A binder for the DUF4178 domain-containing protein from Proteiniclasticum faced a mixed chemical problem. The site, built from loops and short stretches of strand, set aromatic and aliphatic side chains beside charged ones. Covering such a surface means shielding nonpolar groups from water without leaving their polar neighbours buried and unpaired.

The target sequence was: MNFYRKPNLMLPVSLHDARVEKIAMRRGEKPLSGELVLYFPEGIRAEMKGKWDITGSAEVRLGGIDWDFSGIRYYEGDAVKERSFEEFTADLEESSFEIVDESYGYNRSVFSGYRYQEGFFRVEMEIYHFKEAEYFYEAAPVEEVGDLSE

The starting design, a minibinder of 94 residues, was: HELQRVPRDDLEPILRGYPDVPAGIYPVTLLDPRTGTWYDATARLVPVDDADGRASLTIRDVDPSALTVGHEILLRVFDGDERFAAARLVIEAS

Modelled complex:
């Protein structure tokens, strides 16, 4: 059994049902010096004051990337197809990636879920990151409260 | 990458699907994702099965006591500055 560590226990967050619409990469000169950012314009789930709510726009930043062992896999029927992060960036321009499951090892995160375009794609992102994940999000979306002062 | 289980005191993983390279001594690196520890070492590469492009590595220059049983190790094999092979290992008790 692999020893299991959540990337940031001080920020109780969940990426379940969150949509990645964009990623950005900064490749470093060394295997462990780059950064990967996942963008969630529609937000993520976070616990705030004891209550789980959907946030505003969010980013998940993963530093210290091992690009040789990190990757994207598409499962199409019986086939497994590797995608580069650059190819995945282009794919996200056509449709978002919805995360269904998160799995965590030491300095390793796996986000599994789906993309839909002209077909159904099961997708797995496996990322070795040697810095703790950092979660940035705006406060919960401003509630649409009718203007009661009218 | 499938995980290969290797004894801590007998690191002999099998590599698959890489280009034809001569038998010889190659620099390797081992990275333990759990501790972040990086090891530089060497390995002797011997082809095993030409049909699958498999080769056996005997990893040297690593003190077995520096490796922790049960940990995953990310192995890279170099020819000069070029990484031409990689594997995931799990360290087993000897």
């Amino acid at each position: 059994m692999n020893f299991y560590r959540k990337p940031n226990l001080m920020l109780p967050v969940s990426l379940h049902d969150a949509r990645v619409e964009k990623i950005a990469m900064r490749r470093g000169e060394k295997p462990l010096s780059g950064e990967l950012v996942l963008y969630f314009p529609e937000g993520i789930r976070a616990e705030m004051k004891g209550k789980w709510d959907i946030t505003g726009s969010a980013e998940v930043r993963l530093g210290g990337i091992d690009w040789d062992f990190s990757g994207i896999r598409y499962y199409e029927g019986d086939a497994v197809k590797e995608r580069s992060f650059e190819e995945f960036t282009a794919d996200l321009e056509e449709s978002s990636f919805e995360i269904v499951d998160e799995s965590y090892g030491y300095n390793r995160s796996v986000f599994s879920g789906y993309r839909y375009q002209e077909g159904f794609f099961r997708v797995e992102m496996e990322i070795y990151h040697f810095k703790e994940a950092e979660y940035f999000y705006e406060a919960a979306p401003v509630e649409e409260v009718g203007d009661l002062s009218e | 990458h499938e995980l290969q289980r290797v004894p801590r005191d007998d690191l002999e993983p099998i590599l698959r699907g890489y280009p034809d390279v001569p038998a010889g001594i190659y620099p390797v690196t081992l990275l333990d994702p759990r501790t972040g520890t990086w090891y530089d070492a060497t390995a002797r590469l011997v082809p095993v099965d030409d049909a699958d492009g498999r080769a056996s590595l005997t990893i040297r220059d690593v003190d077995p006591s520096a490796l922790t049983v049960g940990h995953e190790i990310l192995l890279r094999v170099f020819d000069g500055d070029e990484r031409f092979a990689a594997a995931r290992l799990v360290i087993e008790a000897s």

Every structure and outcome here reflects how a structure prediction model saw the interface, and none was measured in a laboratory. Each round made one mutation in the working design, the best variant up to that point, and compared the two.

## Round 1: Glu72 to Lys

Mutating binder Glu72 to Lys gave a far poorer predicted binder. On strand 5, the glutamate had rested against target Tyr128 and formed a hydrogen bond with it, whereas the lysine variant could not be placed reliably. Lysine cannot accept that bond, and its positive charge may also have been unwelcome near target Arg108. Glu72 stayed.

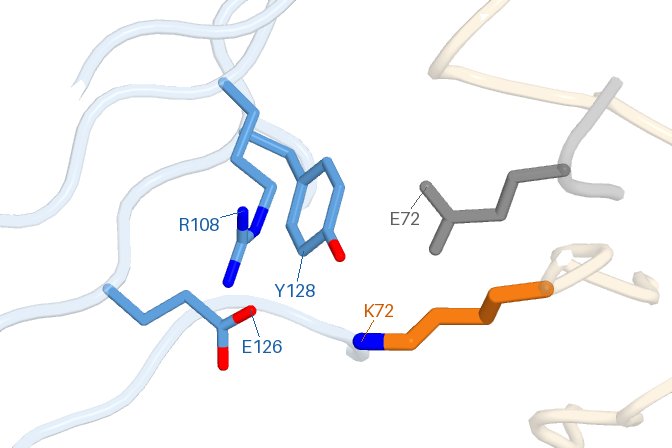
Binder Glu72 to Lys near target Arg108, Glu126 and Tyr128, with the old side chain gray, the new one orange and target residues blue. These views use one predicted model apiece and draw its polar contacts as dashes; a bond that most other predictions lack is treated as absent in the text.

## Round 2: Ala86 to Met

A far better predicted binder came from changing Ala86 to Met on strand 6. Alanine had touched only target Phe69, while methionine kept that contact and extended to target Asp68. Its long, flexible side chain probably covered surface that a methyl group could not reach. Met86 entered the working design.

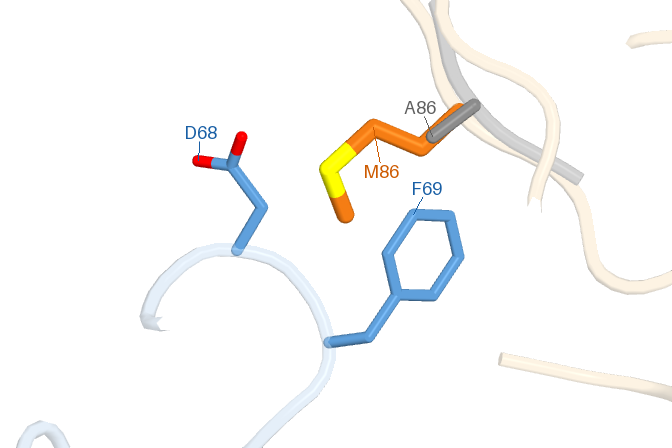
Binder Ala86 to Met beside target Asp68 and Phe69.

## Round 3: Met86 to Tyr

Changing Met86 to Tyr made the design a poorer predicted binder. Tyrosine still lay against target Phe69 but lost the contact with Asp68, suggesting that a rigid ring followed this surface less well than a flexible chain. Methionine was retained.

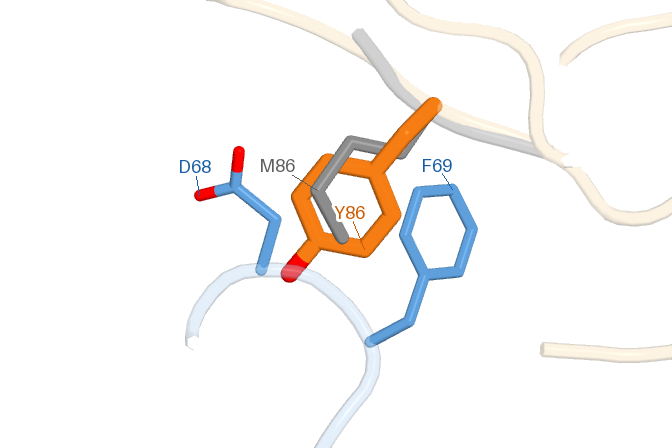
Binder Met86 to Tyr beside target Asp68 and Phe69.

## Round 4: Arg76 to Tyr

The Arg76 to Tyr variant was a much poorer predicted binder and was set aside. From strand 5, arginine had formed salt bridges with target Asp66 and Asp68 while lying against Asp68 and Phe69. With tyrosine, no dependable binding arrangement emerged. A neutral ring presumably could not replace a positive charge at this acidic patch.

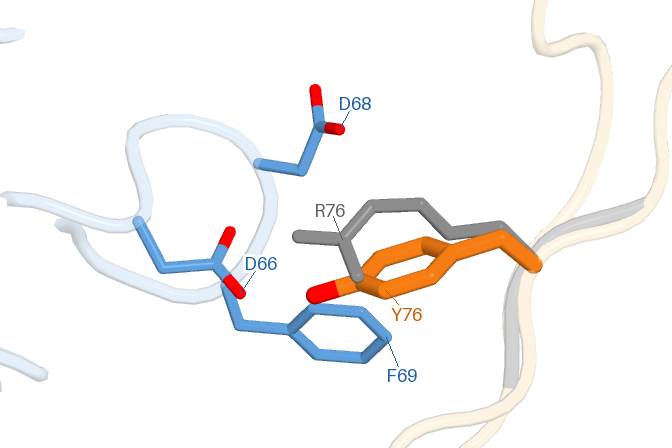
Binder Arg76 to Tyr, laid onto the earlier design's pose, with target Asp66, Asp68 and Phe69.

## Round 5: Leu31 to Phe

Leu31 to Phe, on binder strand 2, produced a far poorer predicted binder. Leucine had nestled against target Leu32 and Phe130, and the mutation left the binder's placement uncertain. Since both side chains are hydrophobic, the likely difficulty was the ring's larger, flatter shape. Leu31 was kept.

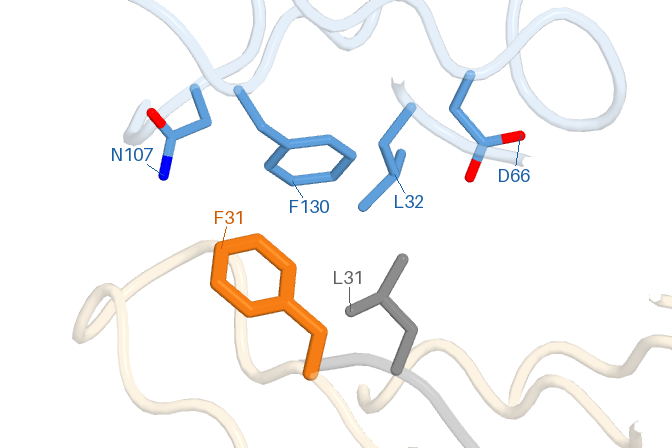
Binder Leu31 to Phe among target Leu32, Asp66, Asn107 and Phe130.

## Round 6: Leu74 to Asn

With Leu74 mutated to Asn, the design became a much poorer predicted binder. This strand 5 leucine had contacted the rings of target Phe69 and Tyr128, but the variant had no trustworthy docked position. Asparagine is similar in size, so burying its polar amide against those rings was the probable cost. Leucine remained.

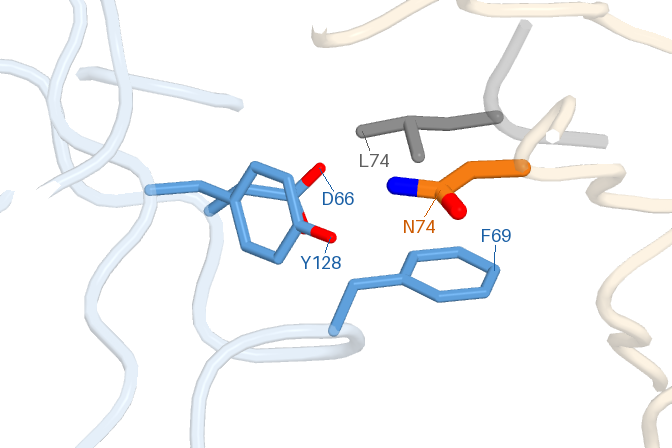
Binder Leu74 to Asn near target Asp66, Phe69 and Tyr128.

## Round 7: Leu74 to Asp

Leu74 to Asp also yielded a far poorer predicted binder and was dropped. Leucine's packing against target Phe69 and Tyr128 gave way to a complex too uncertain to interpret. A carboxylate is costly to remove from water, and nearby target Asp66 may have added repulsion.

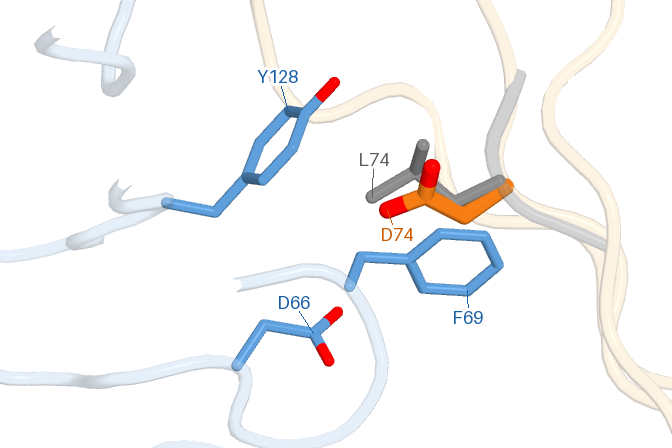
Binder Leu74 to Asp, laid onto the earlier design's pose, with target Asp66, Phe69 and Tyr128.

## Round 8: Arg83 to Tyr

Mutating Arg83 to Tyr on strand 6 left a much poorer predicted binder. Arginine had leaned on target Asp68 and formed a salt bridge with it. Tyrosine still touched Asp68, made a hydrogen bond to it and also reached target Pro31. These plausible contacts did not explain so large a decline. Arg83 stayed.

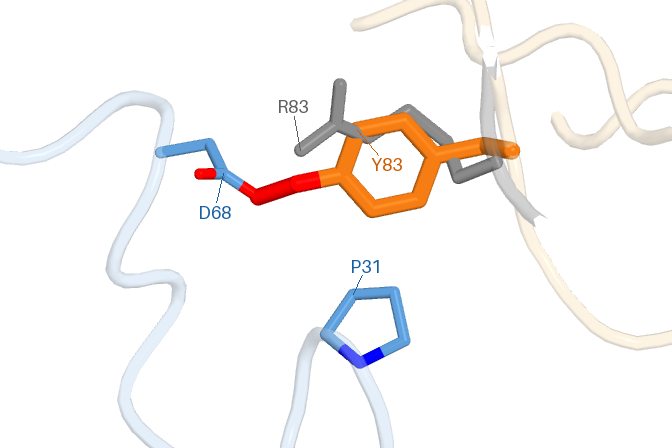
Binder Arg83 to Tyr with target Pro31 and Asp68, the old binder laid onto the new pose.

## Round 9: Gly36 to Val

Gly36 to Val made a better predicted binder. On strand 3, glycine had only grazed target Phe130, whereas valine packed against it. Elsewhere, binder Arg34 gained a hydrogen bond to target Tyr106, and binder Leu31 lost contact with target Leu32. Added nonpolar cover for Phe130 plausibly drove the gain, and Val36 was carried forward.

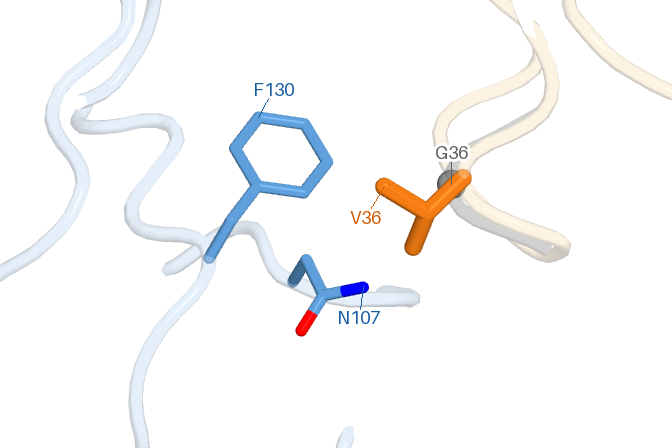
Binder Gly36 to Val beside target Asn107 and Phe130.

## Round 10: Pro33 to Val

The loop mutation Pro33 to Val gave a better predicted binder and joined the working design. Both residues made a backbone hydrogen bond to target Asn107 and lay against target Tyr128 and Phe130, so the local contacts did not account for the difference. Binder Leu31 did regain its contact with target Leu32, perhaps because removing proline's ring let the loop settle differently.

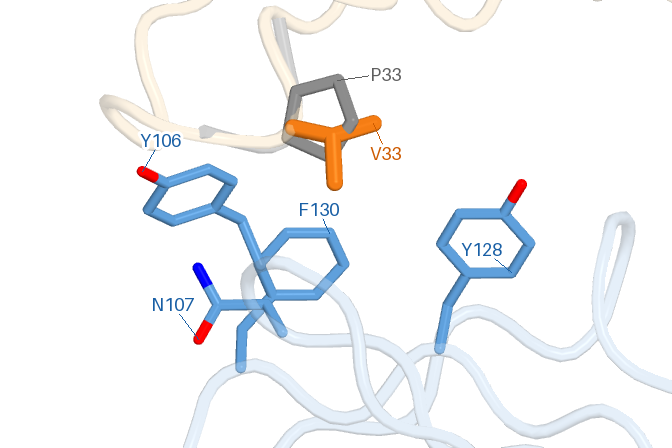
Binder Pro33 to Val among target Tyr106, Asn107, Tyr128 and Phe130.

## Round 11: Leu74 to Tyr

Changing Leu74 to Tyr resulted in a far poorer predicted binder. Leucine had fitted against target Phe69 and Tyr128, but the tyrosine variant found no convincing position. Although aromatic rings can pack well together, the space probably could not take another ring and its hydroxyl. The working design kept leucine.

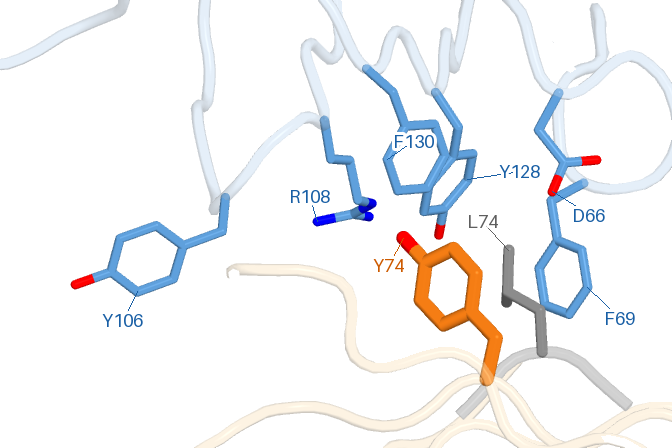
Binder Leu74 to Tyr among target Asp66, Phe69, Tyr106, Arg108, Tyr128 and Phe130.

## Round 12: Leu74 to Gly

The Leu74 to Gly variant was a poorer predicted binder and was not adopted. Glycine lost leucine's contact with target Tyr128 and scarcely reached Phe69, while binder Leu31 parted from target Leu32. The decline was milder than with asparagine, aspartate or tyrosine, suggesting that a gap here cost less than a polar or oversized occupant.

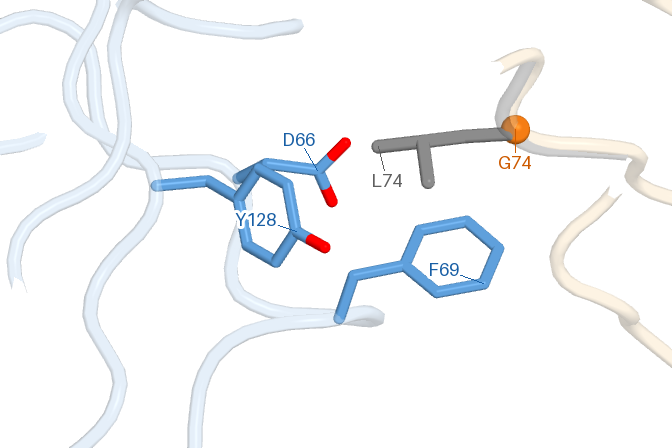
Binder Leu74 to Gly near target Asp66, Phe69 and Tyr128.

## Round 13: Arg83 to His

Arg83 to His gave a comparable predicted binder, so arginine remained. Histidine stayed against target Asp68 without the salt bridge, which therefore appeared dispensable. Tyrosine's earlier result may have reflected its size or shape more than the lost charge, though the working design had changed between those rounds.

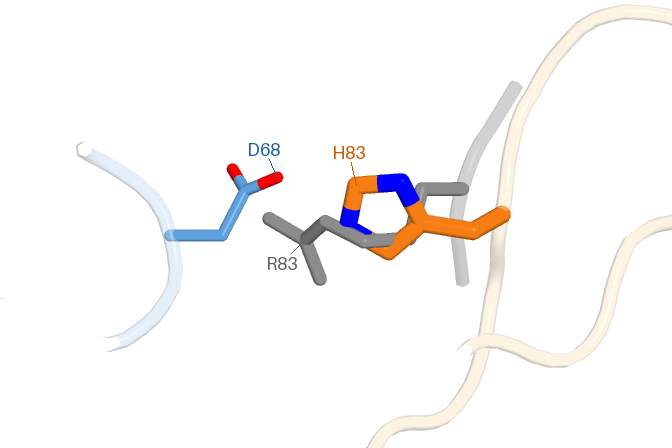
Binder Arg83 to His beside target Asp68.

## Round 14: Met86 to Lys

After the mutation Met86 to Lys, the design was about as good a predicted binder as before. Lysine kept the contact with target Phe69 and exchanged packing against Asp68 for a hydrogen bond to its backbone. Binder Arg76 also ceased to pack against Asp68. The gains and losses seemed to balance, and Met86 stayed.

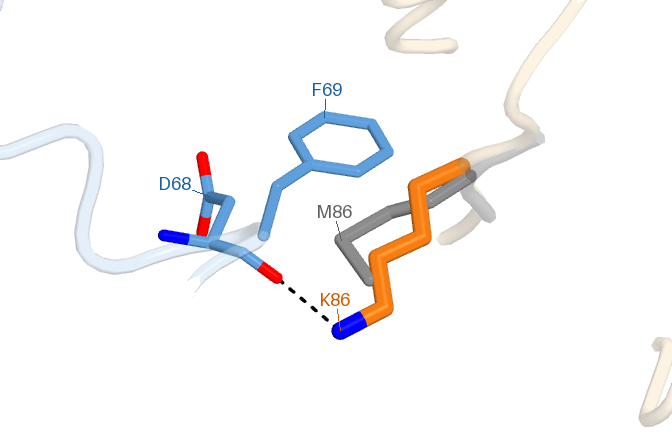
Binder Met86 to Lys beside target Asp68 and Phe69.

## Round 15: Leu74 to Arg

Leu74 to Arg made a much poorer predicted binder and was discarded. Where leucine had met target Phe69 and Tyr128, no reliable interface could now be modelled. Even with target Asp66 nearby, a long, charged side chain appeared ill suited to this compact nonpolar space.

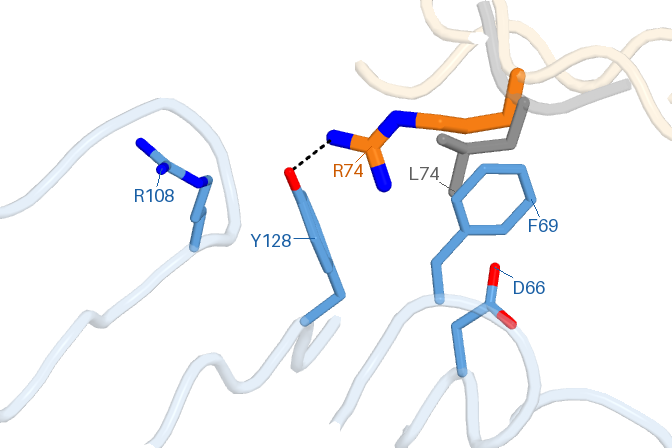
Binder Leu74 to Arg among target Asp66, Phe69, Arg108 and Tyr128.

## Round 16: Met86 to Arg

Mutating Met86 to Arg produced a roughly equivalent predicted binder, and methionine was kept. Like lysine, arginine lay against target Phe69 and replaced methionine's packing against Asp68 with a hydrogen bond to that residue's backbone. Reach and flexibility seemed to matter more here than charge.

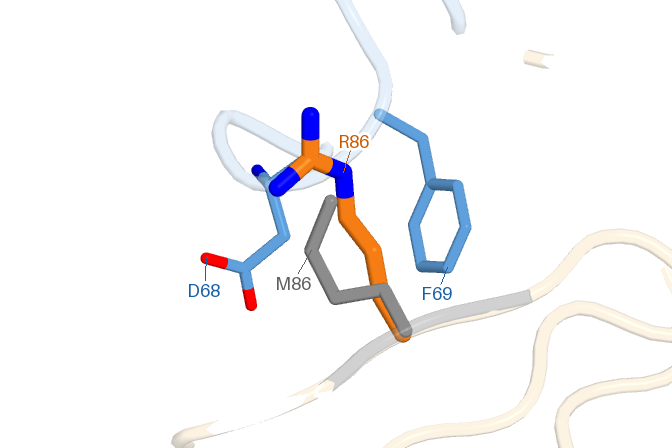
Binder Met86 to Arg beside target Asp68 and Phe69.

## The final design

The best design overall combined Ala86 to Met, Gly36 to Val and Pro33 to Val. It was a far better predicted binder than the starting design, and its interface was modelled with confidence.

Its sequence was: HELQRVPRDDLEPILRGYPDVPAGIYPVTLLDVRTVTWYDATARLVPVDDADGRASLTIRDVDPSALTVGHEILLRVFDGDERFAMARLVIEAS

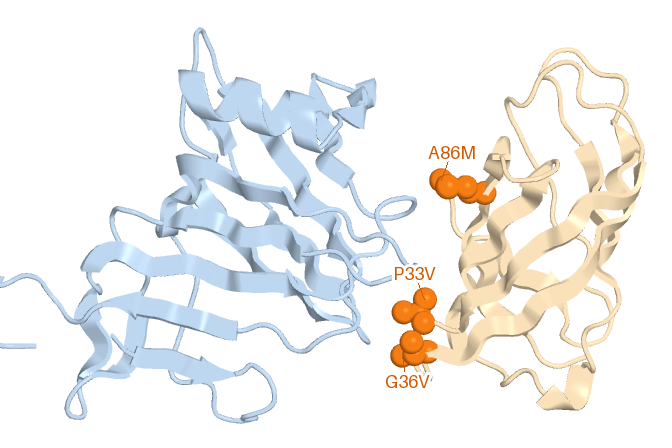
The whole final complex, with the target pale blue, the binder pale orange and the changed side chains Val33, Val36 and Met86 as orange spheres.

## What the target wanted

The predictions favored aliphatic side chains against the target's nonpolar groups. Binder Leu74 met target Phe69 and Tyr128, while binder Leu31, Val33 and Val36 gathered around target Phe130. Binder position 86 did best with a long, flexible chain that reached both target Asp68 and Phe69, whether methionine, lysine or arginine.

Among polar contacts, the predictions favored binder Arg76 opposite target Asp66 and Asp68, and binder Glu72 as a hydrogen bond partner for target Tyr128. Position 83 accepted arginine or histidine. Binder Arg34 against target Tyr106, binder Trp38 against target Pro31 and Leu32, and binder Arg88 paired with target Glu126 also lined the interface, but were never varied.

The choices to avoid, by these predictions, were a polar, charged or bulky residue at binder position 74 (or, less severely, glycine), a charge reversal at 72, phenylalanine at 31, and tyrosine at 76, 83 or 86. Although the site was rich in aromatic rings, no added ring made a better predicted binder.